# Designing a minibinder against a DivIVA domain-containing protein

The target is a bacterial DivIVA domain-containing protein, possibly just one domain of it.

Target sequence: MEEQINERLYQVYEQICMVEMRPLRDFVLAVKSGAYGEFSTDEVVEFLRWIESNMLQNIQMKAMEGQRFADMADQAAEETSRLFEELIAELEKP

The site is almost entirely helical, with an aromatic patch, a polar middle and a pair of methionines, bordered by acidic residues. A 79-residue minibinder lays its first two helices along it.

Starting design: SRREIRKRLLREFLDKFKAYVEAAKRYARRTGDVERAKYYLRDGRRRMQRMLDYLGGAGDEELLEEVEEALEEVDRLIA

Backbone model:
């Protein structure tokens, strides 16, 4: 039996963050609200880690390609990691 | 399907990881900073392994072989 959940989660992410250009916190709150259906915490965490990993990889590629200074890339990576810890903590709140 | 979406996410990350590895190799050639290039490769490898751990159950045999080959290339470069 097919579960619909990850496909819908990706579509919600695209709508909120890419089409509407809203911050990731809005995506997390929208998912928590149940407005787009019920998602398990593990599924949302897995998806958030995928996003985080892509962002961190892009930050470091820009530094390697000379588009960003290395110390600024390290700072951006730390800020990104802290953001995702906060997003996951928000997701796990009752 | 959920399996198809997870497989797509793993494929997308792998393709970007391959580009990341090539960027690290170009960085080392351009700058001579082999130590920093290895740092980038170790960091990238950790993230690729994490994605394999999360999403690898959805991968087909060909996709999983490509991930393993990419990880092995990085291991050779770091060695």
């Amino acid at each position: 039996m097919e579960e619909q959940i990850n496909e819908r989660l990706y579509q919600v992410y695209e709508q909120i963050c890419m089409v509407e250009m809203r911050p990731l916190r809005d995506f997390v709150l929208a998912v928590k609200s149940g407005a787009y259906g019920e998602f398990s915490t593990d599924e949302v965490v897995e998806f958030l880690r995928w996003i985080e990993s892509n962002m961190l990889q892009n930050i470091q590629m820009k530094a390697m390609e000379g588009q960003r200074f290395a110390d600024m890339a390290d700072q951006a990576a730390e800020e990104t990691s802290r953001l995702f810890e906060e997003l996951i903590a928000e997701l796990e709140k009752p | 399907s959920r399996r198809e979406i997870r497989k797509r996410l793993l494929r997308e990350f792998l393709d970007k990881f391959k580009a990341y590895v090539e960027a690290a190799k170009r960085y080392a050639r351009r700058t001579g900073d082999v130590e920093r290039a290895k740092y980038y490769l170790r960091d990238g490898r950790r993230r690729m392994q994490r994605m394999l751990d999360y999403l690898g159950g959805a991968g087909d045999e060909e996709l999983l072989e490509e991930v393993e080959e990419a990880l092995e290339e990085v291991d050779r470069l770091i060695a």

All structures and outcomes here are computed predictions, untested by experiment. Each mutant is compared with the working design, the best so far. Mutations are always in the binder, and the partners they touch belong to the target.

## 1. Alanine 23 to valine

Ala23, in helix 1, rests against the target's Met61 and Met64. What does a branched valine do here?

Prediction: The mutation is expected to reduce affinity. Valine touches Met64 and Glu65 but loses Met61, perhaps because its extra bulk shifts the helix. Alanine stays.

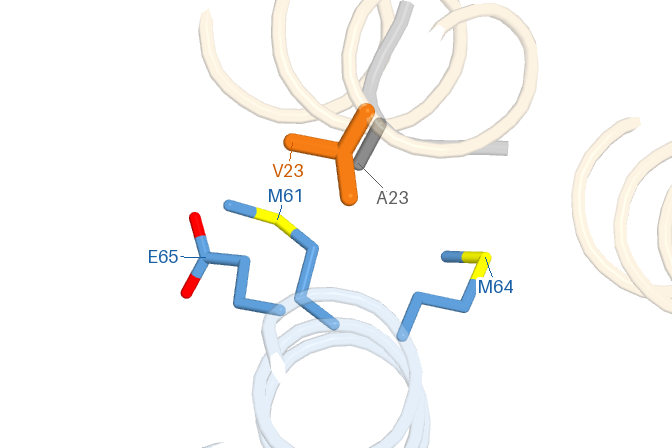
Alanine 23 to valine beside Met61, Met64 and Glu65, with the old side chain gray, the new one orange and target residues blue. Each close-up shows one of several predicted models, with close polar atoms joined by dashes; a bond that most other predictions lack is treated as absent in the text.

## 2. Lysine 16 to tryptophan

Lys16, in helix 1, hydrogen-bonds to the target's Asn54. How does tryptophan compare?

Prediction: A large drop in affinity is expected, and the binder can no longer be placed reliably. The rigid double ring may be too bulky for this spot.

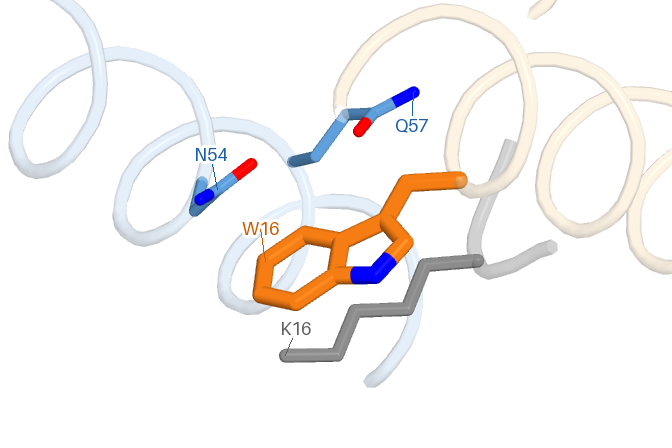
Lysine 16 to tryptophan, with target Asn54 and Gln57.

## 3. Isoleucine 5 to methionine

The binder's Ile5, early in helix 1, leans on the target's Asn6. Does a longer, flexible side chain matter?

Prediction: Expected affinity hardly moves. Methionine adds the target's Leu9 and Phe47 as partners, but extra contact at this edge apparently counts for little. Isoleucine remains.

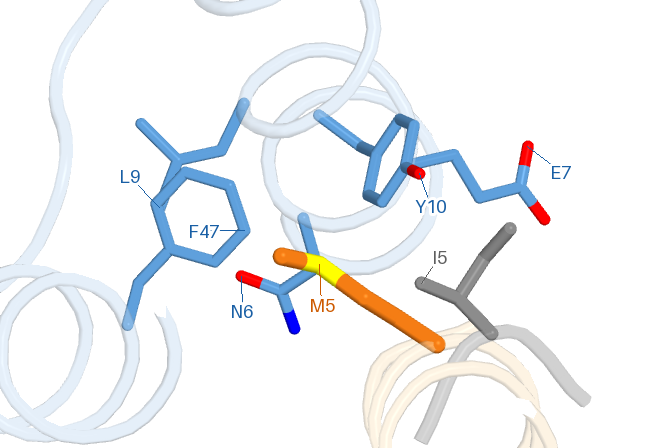
Isoleucine 5 to methionine among target Asn6, Glu7, Leu9, Tyr10 and Phe47.

## 4. Tyrosine 20 to leucine

Tyr20, in helix 1, lies across the target's Gln57, Gln60, Met61 and Met64, and hydrogen-bonds to Gln60. What happens with leucine?

Prediction: This mutant is expected to reduce affinity sharply and has no dependable binding arrangement. Leucine is shorter and lacks a hydroxyl, so it probably cannot span both the glutamines and the methionines.

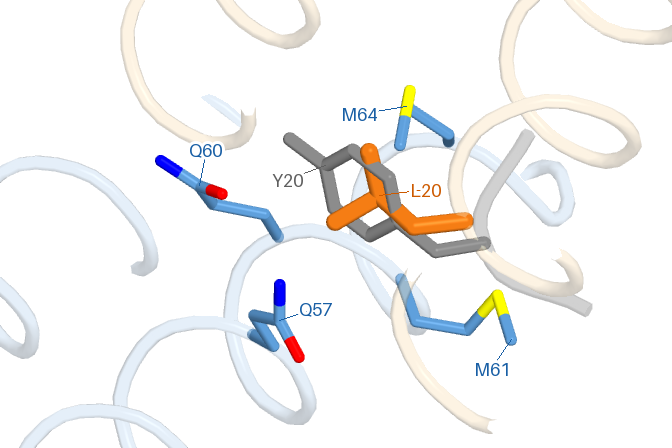
Tyrosine 20 to leucine, facing target Gln57, Gln60, Met61 and Met64.

## 5. Arginine 47 to methionine

From helix 2, Arg47 touches the target's Ser53 and Leu56 and hydrogen-bonds to Gln60. What follows if it becomes methionine?

Prediction: Affinity is expected to hold steady. Methionine meets Leu56 and Gln57, and the binder's Tyr20 loses its bond to Gln60. New bonds from the binder's Arg50 to Glu52 and Ser53 may compensate. Arginine is retained.

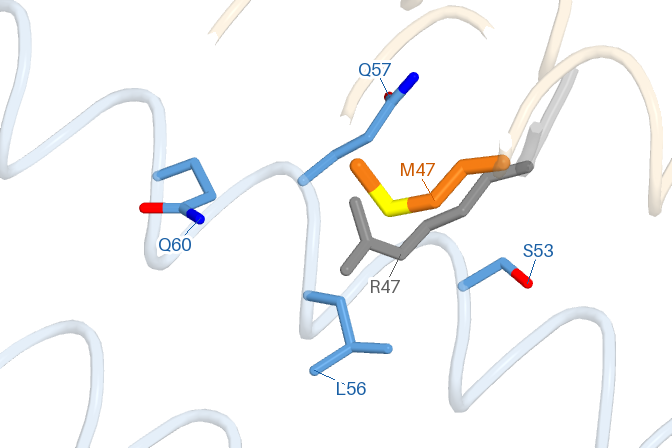
Arginine 47 to methionine near target Ser53, Leu56, Gln57 and Gln60.

## 6. Glutamate 12 to histidine

Glu12, in helix 1, only grazes the target's Trp50. How does histidine fare?

Prediction: The change is expected to reduce affinity greatly, leaving the binder's position uncertain. So faint an original contact does not explain the loss.

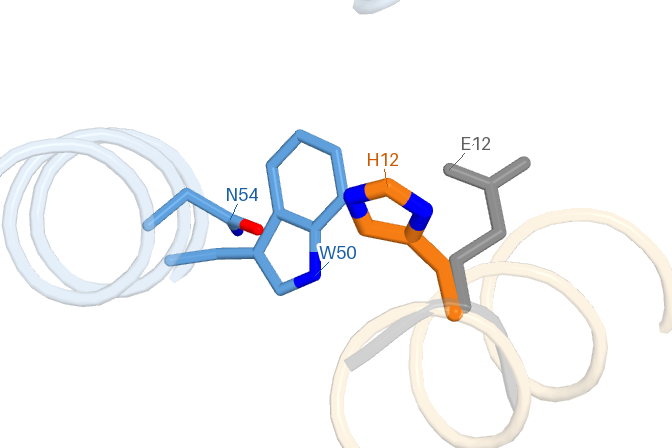
Glutamate 12 to histidine, overlaid on the working design's pose, with target Trp50 and Asn54.

## 7. Leucine 55 to glutamine

Leu55, in helix 2, sits against the target's Glu46. What is the effect of a polar glutamine?

Prediction: Lower affinity is expected, and no trustworthy complex emerges. With the target's Trp50 nearby, this position may prefer a nonpolar surface.

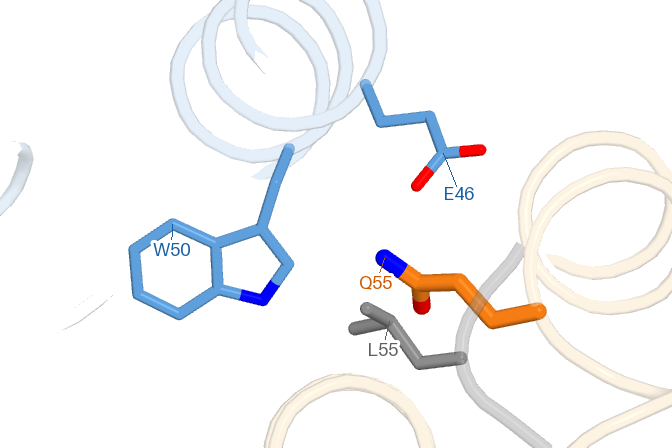
Leucine 55 to glutamine beside target Glu46 and Trp50.

## 8. Leucine 55 to alanine

The working design still has Leu55 against the target's Glu46. What about a small, nonpolar alanine?

Prediction: Alanine is expected to reduce affinity severely, again without a settled placement. Since glutamine costs less, filling the space seems to matter as well as being nonpolar.

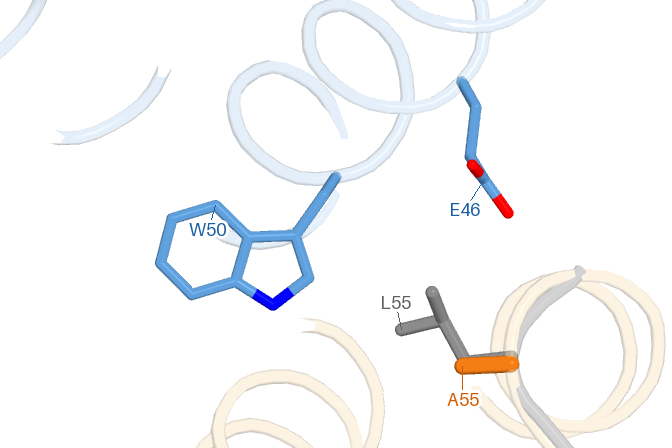
Leucine 55 to alanine, superimposed on the working design's pose, with target Glu46 and Trp50.

## 9. Aspartate 43 to asparagine

Asp43, in helix 2, hydrogen-bonds to the target's Gln60. What comes of keeping its shape but removing its charge?

Prediction: The mutation is expected to enhance affinity, and it enters the working design. Asn43 only brushes Gln60, while the binder's Tyr54 gains contact with Glu46. The local contacts offer little explanation, though shedding a negative charge may suit this acidic target.

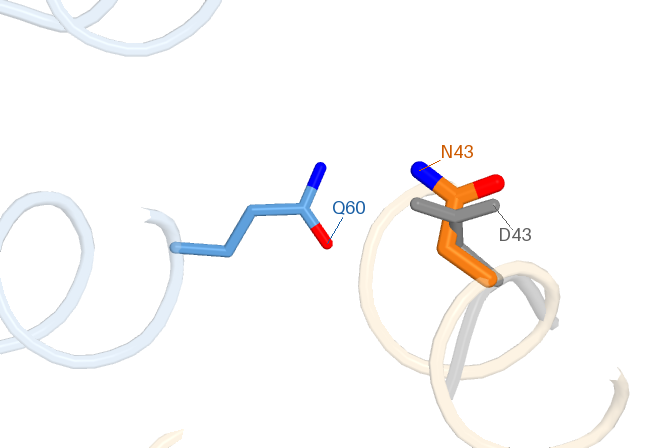
Aspartate 43 to asparagine next to target Gln60.

## 10. Leucine 9 to methionine

The binder's Leu9, in helix 1, nestles against the target's Ile5, Tyr10 and Trp50, with a backbone hydrogen bond to Trp50. How does methionine compare?

Prediction: No real change in affinity is expected. Methionine trades Ile5 and Tyr10 for Phe47 and keeps both Trp50 interactions, suggesting that either nonpolar chain suits this patch. Leucine stays.

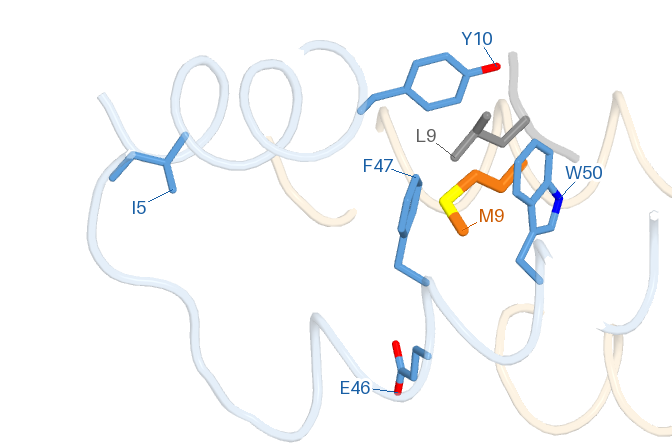
Leucine 9 to methionine among target Ile5, Tyr10, Glu46, Phe47 and Trp50.

## 11. Glutamate 12 to aspartate and tyrosine 20 to arginine

Glu12 skims the target's Trp50, while Tyr20 covers Gln57, Gln60, Met61 and Met64. What do aspartate and arginine do together?

Prediction: The pair is expected to reduce affinity steeply, and the model cannot settle on a complex. Losing the tyrosine ring is a plausible cause, but both positions have proved sensitive alone, so neither can be singled out.

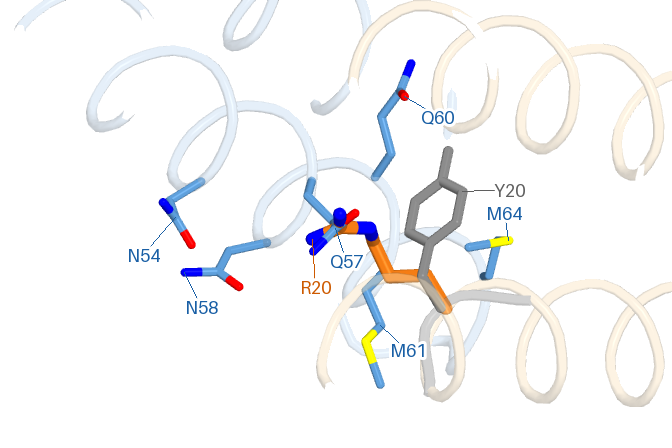
Tyrosine 20 to arginine, overlaid on the working design's pose, with target residues including Gln57, Gln60, Met61 and Met64.

## 12. Leucine 55 to phenylalanine

In the current working design, Leu55 makes only glancing contact with the target's Ile5 and Trp50. What does an aromatic ring do here?

Prediction: Phenylalanine is expected to enhance affinity and is carried forward. It presses against Glu46 and Trp50. The order of preference, phenylalanine, leucine, glutamine, then alanine, suggests a space that rewards nonpolar bulk.

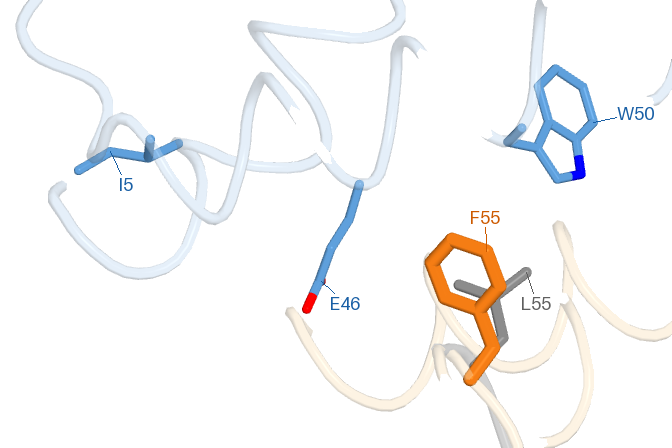
Leucine 55 to phenylalanine, with target Ile5, Glu46 and Trp50.

## 13. Arginine 26 to lysine

Arg26, in helix 1, now just reaches the target's Glu65. Does a shorter positive side chain make a difference?

Prediction: Affinity is expected to be much the same. Lysine has no lasting target contact, so this peripheral interaction probably contributes little. Arginine remains.

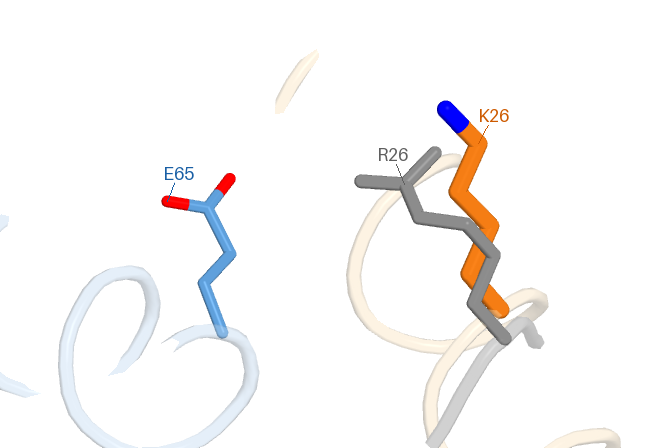
Arginine 26 to lysine near target Glu65.

## 14. Phenylalanine 13 to glutamate and phenylalanine 17 to tryptophan

In helix 1, Phe13 lies over the target's Ser53, Asn54 and Gln57, and Phe17 lightly touches Gln57. What happens when both change?

Prediction: A major loss of affinity is expected, with no credible docking. Glutamate may bury a charge, or tryptophan may crowd the helices; this mutant cannot separate the two.

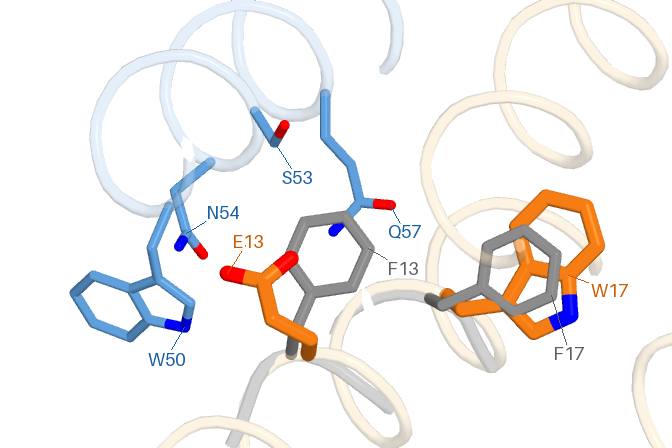
Phenylalanine 13 to glutamate and phenylalanine 17 to tryptophan, superimposed on the working design's pose, with target Trp50, Ser53, Asn54 and Gln57.

## 15. Alanine 24 to tryptophan and tyrosine 54 to glutamate

Ala24, in helix 1, touches the target's Met64, and Tyr54, in helix 2, rests on Glu46 and Arg49. How does this double mutant fare?

Prediction: It is expected to reduce affinity markedly, and its placement is unresolved. Tryptophan could clash with Met64, glutamate could repel Glu46, or both.

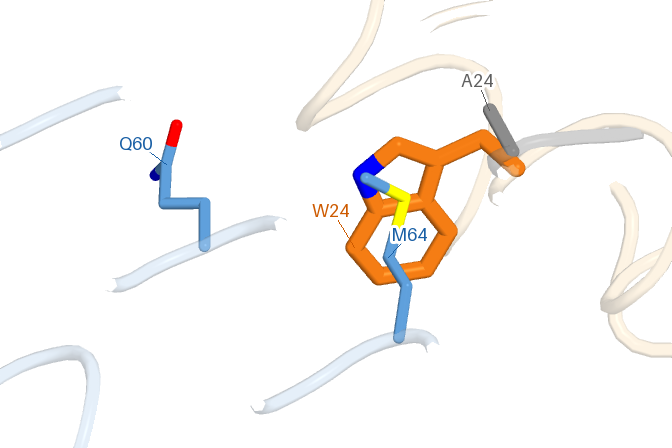
Alanine 24 to tryptophan, overlaid on the working design's pose, with target Gln60 and Met64.

## 16. Isoleucine 5 to valine

The binder's Ile5 now contacts the target's Asn6 and Tyr10. What if it loses one carbon?

Prediction: Expected affinity is essentially unchanged. Valine touches Glu7 instead and, like methionine, points to a forgiving position. The working design keeps isoleucine.

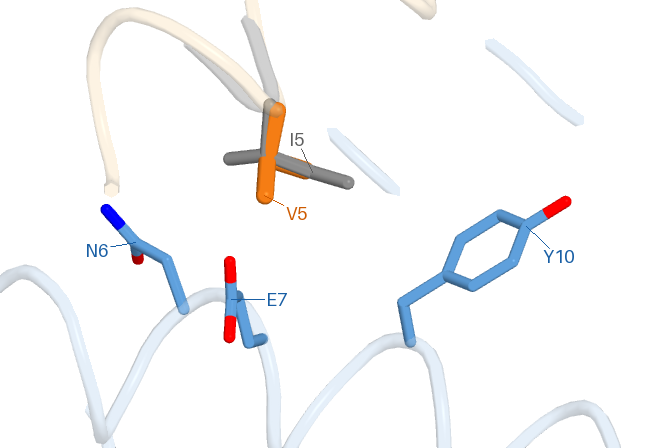
Isoleucine 5 to valine beside target Asn6, Glu7 and Tyr10.

## 17. Arginine 2 to glutamine and arginine 6 to lysine

At the start of helix 1, Arg2 lies against the target's Asn6, and Arg6 forms a salt bridge with Glu46. What follows from replacing both?

Prediction: Little effect on affinity is expected. Gln2 keeps Asn6 and hydrogen-bonds to Glu43, while Lys6 preserves the salt bridge, so the replacements appear to do similar jobs. Neither is adopted.

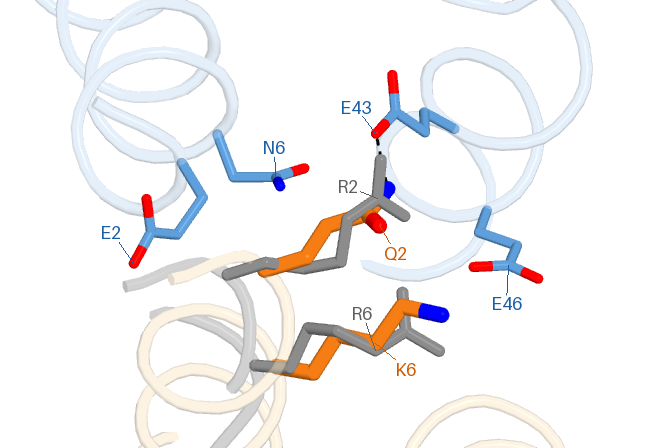
Arginine 2 to glutamine and arginine 6 to lysine, with target Glu2, Asn6, Glu43 and Glu46.

## 18. Isoleucine 5 to glutamine and phenylalanine 13 to glutamine

The binder's Ile5 meets the target's Asn6 and Tyr10, and Phe13 covers Ser53, Asn54 and Gln57. How do two glutamines compare?

Prediction: Together they are expected to leave affinity about level. Gln5 retains Asn6, while Gln13 touches Trp50 and hydrogen-bonds to Ser53 and Asn54. Those bonds may make up for the ring, so position 13 need not be aromatic. The working design is unchanged.

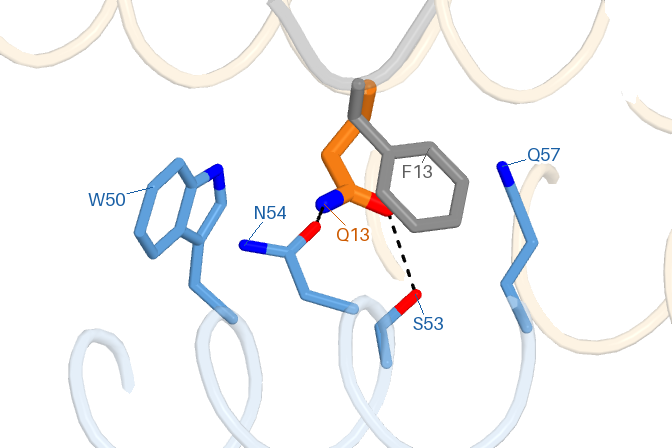
Phenylalanine 13 to glutamine, facing target Trp50, Ser53, Asn54 and Gln57.

## 19. Lysine 16 to leucine and tyrosine 40 to leucine

Lys16 hydrogen-bonds to the target's Asn54, and Tyr40, in helix 2, lies against Gln60 and Met64. What do two leucines do?

Prediction: The pair is expected to enhance affinity, and both are kept. Leu16 fits against Asn54, Gln57 and Asn58, while Leu40 keeps the tyrosine's partners. The binder's Gly44 backbone and Arg47 gain hydrogen bonds to Gln57. Compact side chains may let the helices seat more snugly, but neither mutation can be credited alone.

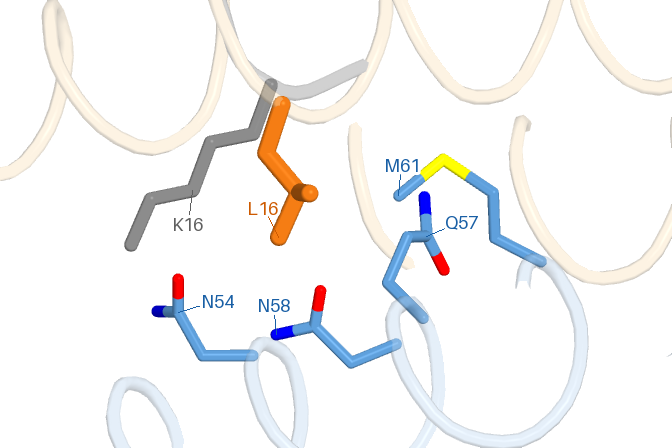
Lysine 16 to leucine, with target Asn54, Gln57, Asn58 and Met61.

## The best design

The overall best combines aspartate 43 to asparagine, leucine 55 to phenylalanine, lysine 16 to leucine and tyrosine 40 to leucine. Together they are expected to enhance affinity greatly over the start, and the interface is modelled with confidence.

Final design: SRREIRKRLLREFLDLFKAYVEAAKRYARRTGDVERAKYLLRNGRRRMQRMLDYFGGAGDEELLEEVEEALEEVDRLIA

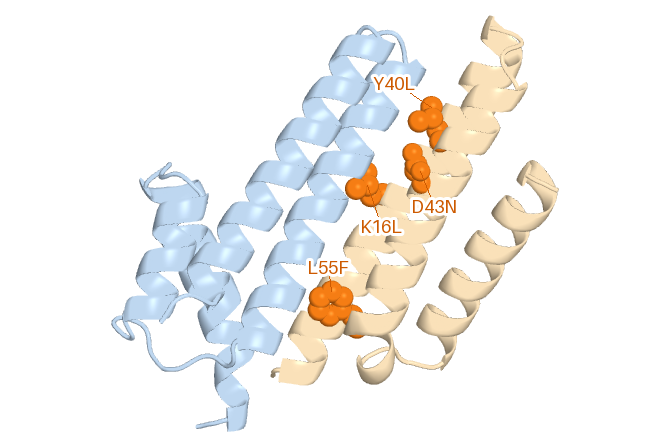
The whole final complex, with the target pale blue, the binder pale orange and side chains that differ from the start as orange spheres.

## What does this target want from a binder?

Around the target's Trp50, the predictions favor nonpolar bulk: phenylalanine at binder position 55, and leucine or methionine at 9. Across the polar middle, they favor phenylalanine at 13, with glutamine tolerated in one double mutant, and leucine at 16 paired with leucine at 40. Near the target's Gln60, Met61 and Met64, they favor tyrosine at 20, a small alanine at 23 and neutral asparagine at 43.

Binder positions 2, 5, 26 and 47 look more permissive, and either arginine or lysine at 6 can pair with the target's Glu46.

The predictions disfavor small or polar residues at 55, tryptophan at 16, leucine at 20, valine at 23 and, for unclear reasons, histidine at 12. Glutamate at 13 or 54, tryptophan at 17 or 24, aspartate at 12 and arginine at 20 also warrant caution, though each appears only alongside another mutation.